A histidine in a loop, with strand threonines and an arginine nearby, marks this site on the target, an RNA 2',3'-cyclic phosphodiesterase from Thermoproteota. All structures and binding effects here are computed, not measured.

Target: MSEPIRSFIAVDVTAKAVIEAVSRLQRELLSTGADLKPVELHNLHLTLIFLGEQPKRTLDEVAKKLEQLNFRRFEVEFRGVGAFPNSSSPRVIWVDVGRGRRELVDLAHAVRELVRDIAREDEEFTPHLTIARVKGPRNKEKLAEMIGRHSSDVFGAVEVSEVKLKRSILTPRGPIYSDLYVKRLSA

Starting minibinder, 87 residues: MLTAEELKKILDELVDSPFSRERKKELVLEVLKSLSREEFELFKEVNDEAMFKAAREGISDYEPDRKTLIAFGQVMHKFWKENYKNQ

A model of the two together, with the target as the first chain:
Amino acid sequence: MSEPIRSFIAVDVTAKAVIEAVSRLQRELLSTGADLKPVELHNLHLTLIFLGEQPKRTLDEVAKKLEQLNFRRFEVEFRGVGAFPNSSSPRVIWVDVGRGRRELVDLAHAVRELVRDIAREDEEFTPHLTIARVKGPRNKEKLAEMIGRHSSDVFGAVEVSEVKLKRSILTPRGPIYSDLYVKRLSA
Amino acid sequence: MLTAEELKKILDELVDSPFSRERKKELVLEVLKSLSREEFELFKEVNDEAMFKAAREGISDYEPDRKTLIAFGQVMHKFWKENYKNQ
Repeated sequence: MSEPIRSFIAVDVTAKAVIEAVSRLQRELLSTGADLKPVELHNLHLTLIFLGEQPKRTLDEVAKKLEQLNFRRFEVEFRGVGAFPNSSSPRVIWVDVGRGRRELVDLAHAVRELVRDIAREDEEFTPHLTIARVKGPRNKEKLAEMIGRHSSDVFGAVEVSEVKLKRSILTPRGPIYSDLYVKRLSA
Repeated sequence: MLTAEELKKILDELVDSPFSRERKKELVLEVLKSLSREEFELFKEVNDEAMFKAAREGISDYEPDRKTLIAFGQVMHKFWKENYKNQ
């Protein structure tokens, strides 16, 4: 039996203007002295569903299901900044979705239905673009204040034109992602 | 009375249990109601440390255990607001 593959289904965020705006915010967050791990810019993505560790055969089935996906491409605007569990006690820092949110939610529902026999998520899909994770309590008040200063920032837009099945390999330097399958959305 | 080690064991058992996340949220709330204020603050620190550890290890926000830790943080914040904030 081959080793299981840690995987997820996502939309990659590659628009240069969005990446540059996120990079600027990451630098502001780091300037607080908080103990942060910024998401590497080439790893920016919107996760639709996490599949966990799956046999290769199961991922081949997921790819076949994604080939059957019928969904029109659409634009997503990134605007707003928040954090989980909340902005006063940030642990995961994210950029919010403005225009295009309904389409993204519908896409996530369609994808989740296609794979529900493989992975199940009981909670509503709440789109967010993770940009940094907090690794410790240092300067947490300064961090929360900085998040508040940027809460209404605008980061630009991307066209959602592909849905990807991705592999994740955790390393000491952070995750390495590779694409197992790419589904292009229709025009 | 309860130590950080004992509270961590409670946290791990809740996170690892086969219940839905909604049921785990109900269960952690029952735990919070049984704690002294000092134990509550220590339990919150234990949950925070688990989230920091996940960040250091590069664990996705969408992994079920991390989503559960986030949800517990939200339950703890609401509990604190309702029971301790104005004392």

That histidine is target H128, and it faces the loop between binder helices 3 and 4. Each mutant is built on, and compared with, the template, meaning the best binder so far.

Does Y62N strengthen the binder's hold on the target?

Prediction: Yes, it strengthens binding. In the binder's loop, tyrosine lies against target T47, F50 and H128 and hydrogen-bonds to the histidine. Asparagine instead touches and hydrogen-bonds to T47, suggesting that a compact polar group fits better. Y62N joins the template.

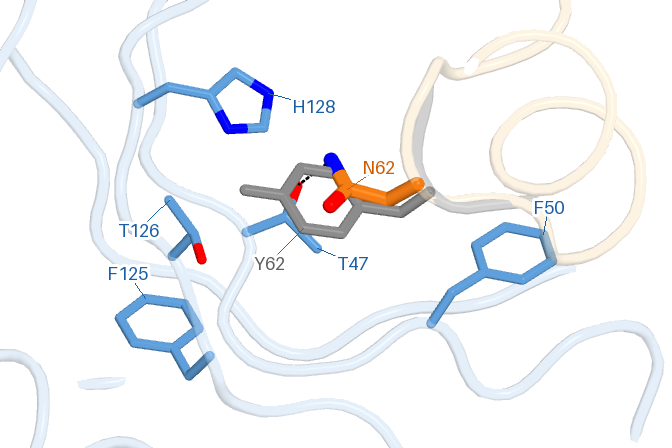
Y62N, with the old side chain gray, the new one orange, and target T47, F50 and H128 blue. Throughout, dashed lines are the polar contacts of just the one model drawn; the discussion ignores those that don't recur across predictions.

How do F52W, A55E, E57R and H77N alter the interaction?

Prediction: It is greatly diminished. Binder F52, on helix 3, nestles against target R91 and V134 through P137. Binder A55 meets target R133 and K135, binder E57 grazes target L170, and binder H77 touches target N86. The mutant cannot be placed reliably, so crowding at 52 and 55 is only a guess.

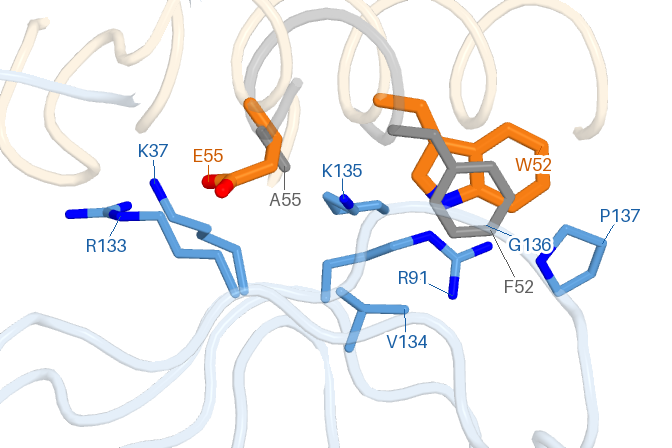
F52W and A55E beside target R91, R133 and K135.

Do M51F, F52Y, D61E and E63S help or hurt?

Prediction: They hurt badly. Binder Y52 adds a hydrogen bond to target R91, but position 51 leaves target P85, A55 leaves target R133, and serine gives up the salt bridge to target R6. No single mutation can be blamed.

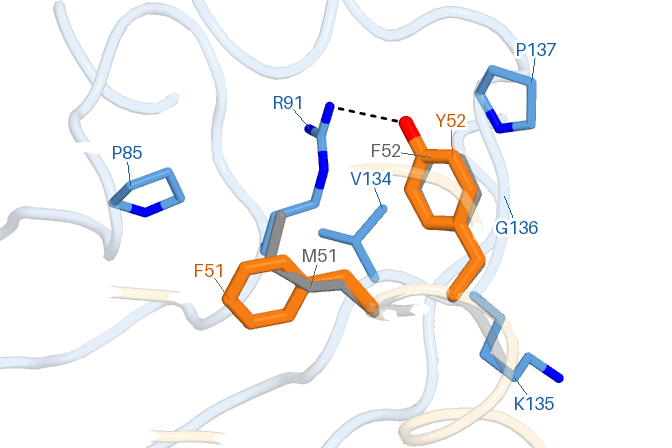
F52Y and M51F beside target P85, R91 and P137.

What would you expect from F52L, D61E, E63S and D65E?

Prediction: Expect much weaker binding. The binder loses its ring against target R91 and its acid facing target R6. Either might matter, but no dependable model of the complex emerges.

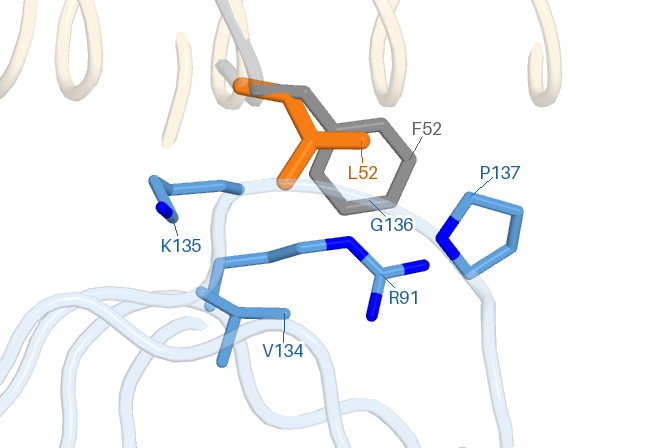
F52L overlaid on the template's pose, near target R91 and K135.

Does a mutant with R37K, N47L, G58D and D61E gain or lose affinity?

Prediction: It gains affinity. In the binder's loop, D58 forms a salt bridge with target K37, which glycine only brushed, and touches target P175. Binder E61 keeps aspartate's bonds to target H128, T130 and R133 while adding packing against F84 and H128. Binder positions 37 and 47 make no lasting contact, so the acids are the likelier contributors, though neither is isolated. All four mutations are carried forward.

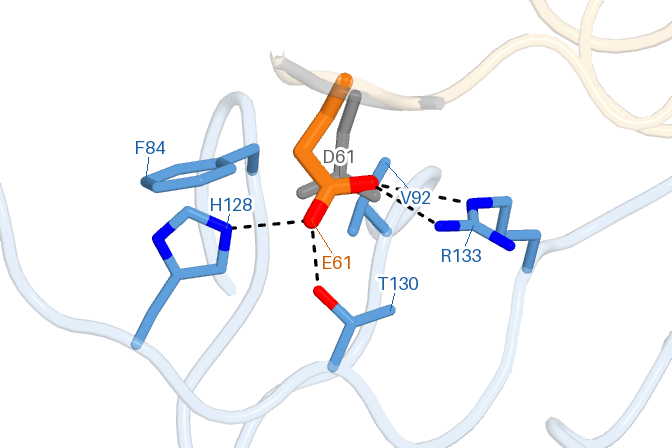
D61E among target F84, V92, H128, T130 and R133.

Does D16N strengthen binding?

Prediction: No, binding stays roughly where it was. Neither side chain at this helix 1 position engages the target, and the template keeps D16.

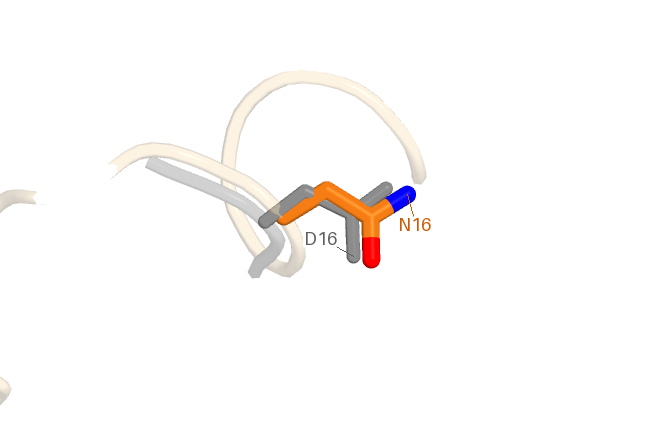
D16N, with no target residue near enough to draw.

How does E22K alter the interaction?

Prediction: It leaves it essentially unaltered. Neither residue at this helix 2 position holds a target contact. Nearby binder K25 gains a salt bridge to target E123 without evident benefit, and E22 stays.

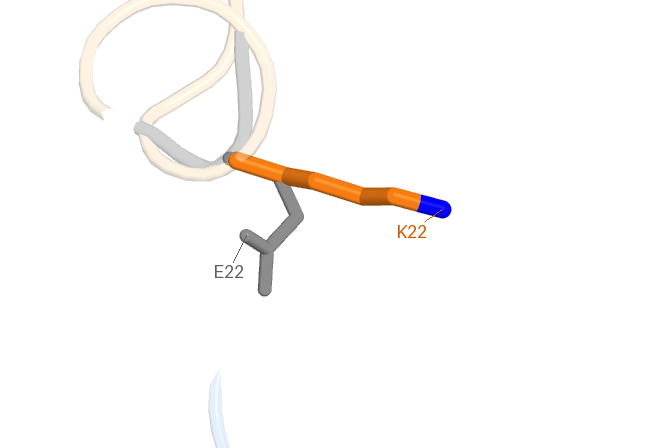
E22K, with no target residue in drawing range.

Does P64I help or hurt?

Prediction: It hurts. Proline, at the start of binder helix 4, rests on target F50, and isoleucine loses that contact. Binder M51 also leaves target P85, so proline's rigid ring may help seat the binder.

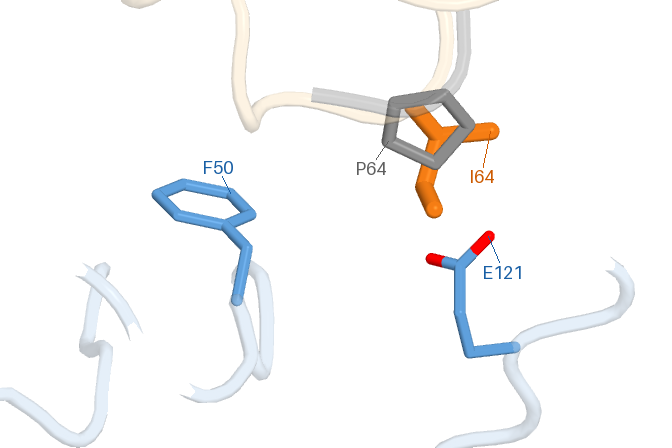
P64I near target F50 and E121.

What would you expect from M51E, F52V, K67Y and Q74L?

Prediction: Expect far weaker binding. In the template, M51 and F52 lie against target R91, K67 pairs with target E121, and Q74 hydrogen-bonds to the backbone of target P85. Changing them together leaves no trustworthy bound arrangement and no identifiable culprit.

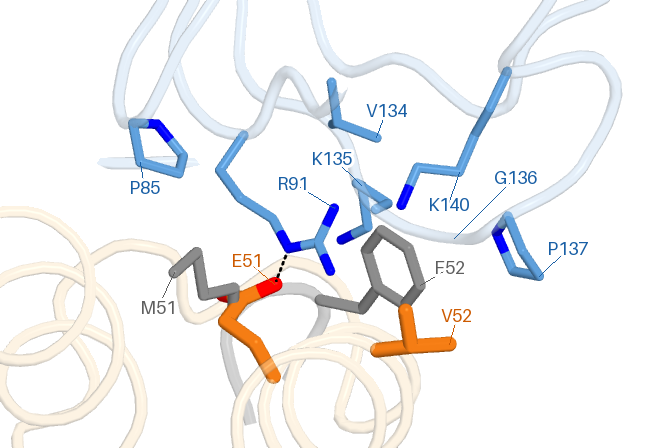
F52V and M51E beside target P85, R91 and P137.

Does combining F52M, R56Y, D58W and N62Q raise or lower affinity?

Prediction: Affinity falls sharply. The binder gives up the F52 ring and the side chains bonded to target K135, K37 and T47. The mutant's placement is too uncertain to show which loss counts most.

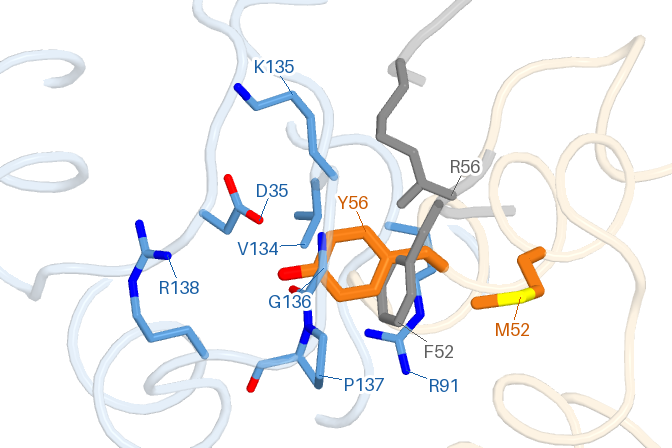
F52M and R56Y overlaid on the template's pose, near target R91 and K135.

Does P64D tighten the binder's hold?

Prediction: No, binding gets much weaker, and no reliable complex is found. Like isoleucine, aspartate removes the proline that meets target F50. Putting a charge beside that aromatic ring may explain the heavier cost.

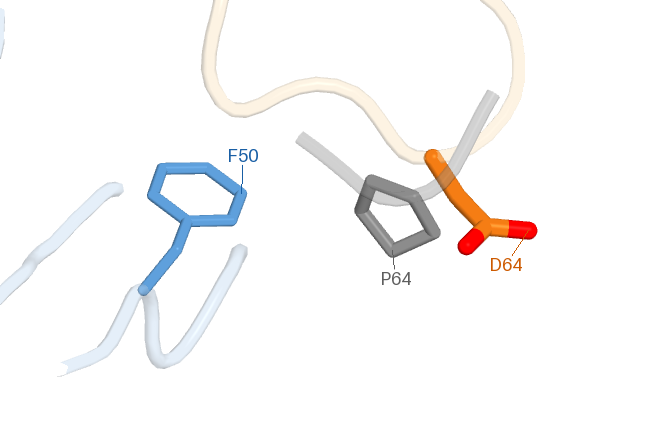
P64D beside target F50.

How does R66F alter the interaction?

Prediction: It is enhanced. Arginine on binder helix 4 sits close to target R133, another positive charge. Phenylalanine instead settles against target V92, and binder D48 gains packing with target R91. Relief of repulsion and the new hydrophobic contact probably both contribute. R66F enters the template.

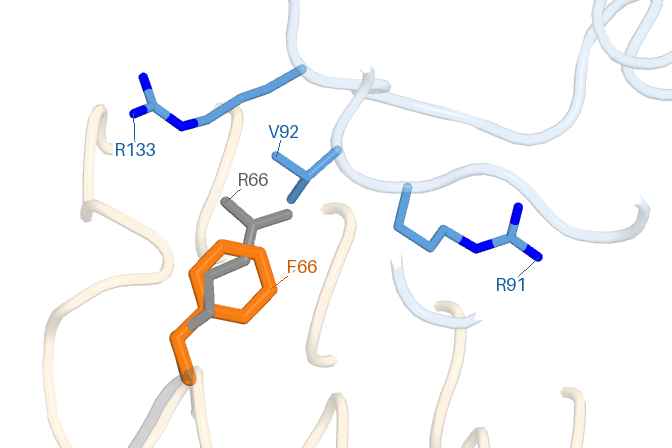
R66F among target R91, V92 and R133.

Does R56Y help or hurt?

Prediction: It hurts. Arginine on binder helix 3 hydrogen-bonds to the backbone of target K135. Tyrosine still touches K135 but trades that bond for a backbone hydrogen bond with target K37. These contacts alone do not establish the cause.

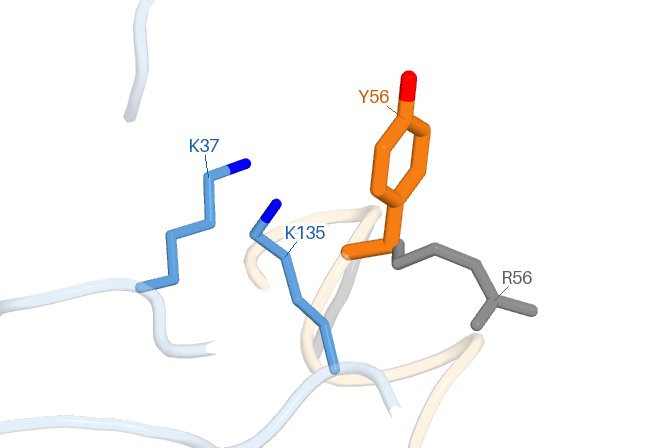
R56Y near target K37 and K135.

What would you expect from R56D?

Prediction: Expect roughly unchanged binding. Aspartate makes the same contacts as tyrosine, so the lost arginine bond cannot explain both outcomes. Perhaps a negative charge near target K37 and K135 compensates. The template keeps R56.

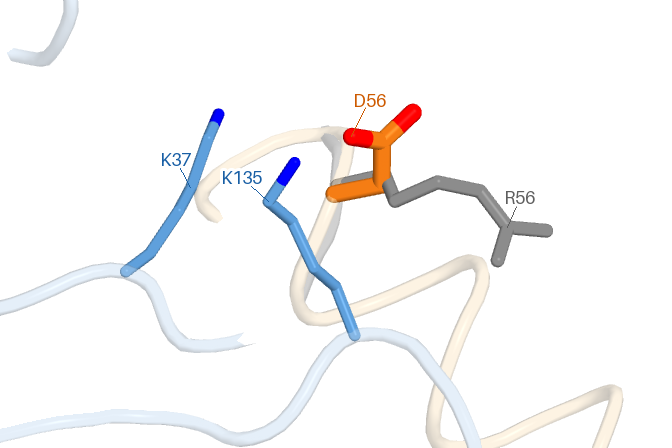
R56D near target K37 and K135.

Does the E63L mutant gain or lose affinity?

Prediction: It loses affinity. Leucine preserves this loop position's contact with target F50 but cannot form glutamate's salt bridge to target R6, which probably accounts for the drop.

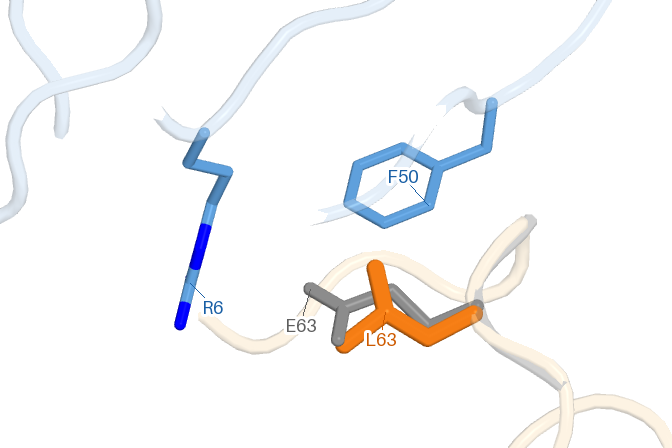
E63L beside target R6 and F50.

Do F52Q, R56Y, E61Q and K67H strengthen binding?

Prediction: No, binding gets far weaker. The binder loses its F52 ring and charged partners for target R133 and E121, and R56Y is already unfavorable alone. Without a credible bound structure, their shares cannot be separated.

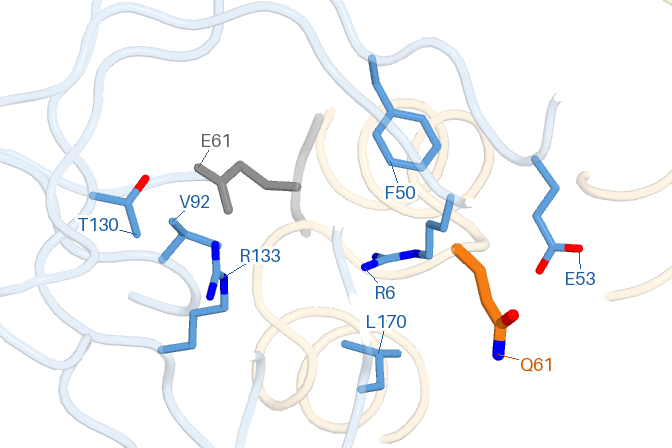
E61Q overlaid on the template's pose, near target V92, T130 and R133.

How does R21H alter the interaction?

Prediction: It leaves it about the same. Arginine on binder helix 2 forms salt bridges with target E121 and E123. Histidine still touches E123 and makes a backbone hydrogen bond with target D122, so those bridges seem replaceable. R21 stays.

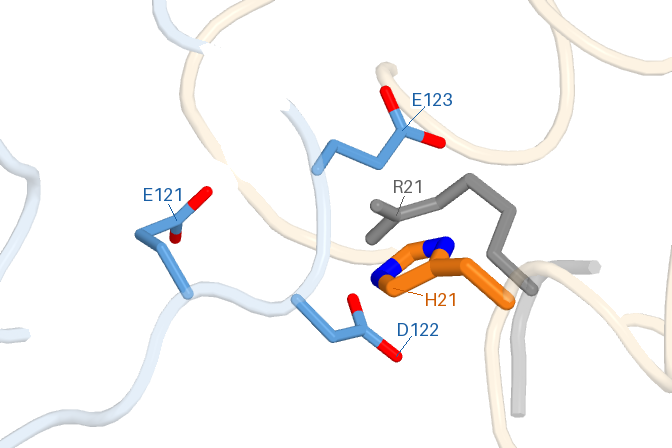
R21H beside target E121, D122 and E123.

Do M51F, F52Y, N62D and E63S help or hurt?

Prediction: Neither. Binder F51 and Y52 preserve the packing at their positions, Y52 adds a hydrogen bond to target R91, and D62 keeps the bond to target T47. The bridge to target R6 goes, while binder S60 gains contact with target F50. Three of these mutations fare badly in the earlier combination with D61E, so their effect appears to depend on context. The template is unchanged.

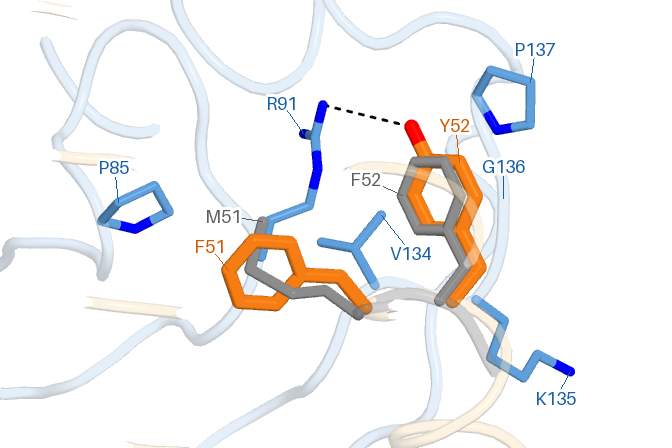
F52Y and M51F beside target P85, R91 and K135.

The best design overall carries R37K, N47L, G58D, D61E, Y62N and R66F. It is predicted to bind far better than the start, with a confidently modelled interface.

Final sequence: MLTAEELKKILDELVDSPFSRERKKELVLEVLKSLSKEEFELFKEVLDEAMFKAAREDISENEPDFKTLIAFGQVMHKFWKENYKNQ

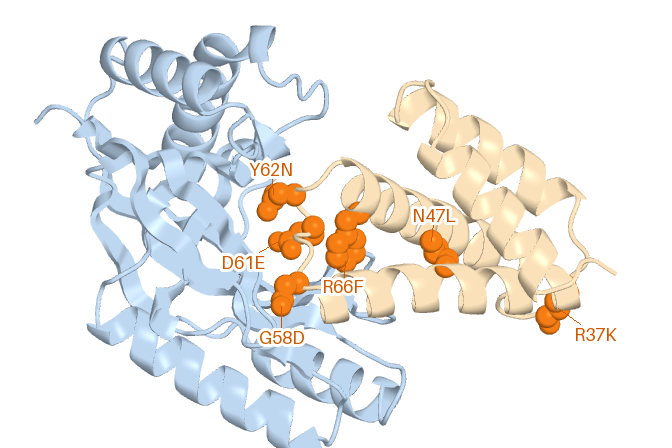
The final complex, with the target pale blue, the binder pale orange and the mutated side chains as orange spheres.

What does this target want from a binder?

The predictions favor an acidic, polar binder loop: D58 for target K37, E61 for target H128, T130 and R133, a small hydrogen-bonding residue at 62 for target T47, and E63 for target R6. Around that loop they favor rings, with proline at 64 against target F50 and phenylalanine at 66 against target V92. Phenylalanine or, in some contexts, tyrosine appears to suit binder position 52 against target R91 and V134 through P137, though that position is never changed alone.

They disfavor a positive charge at binder position 66, tyrosine at 56 or 62, leucine at 63, and isoleucine or aspartate at 64. Replacing several interface residues at once usually carries a large predicted cost.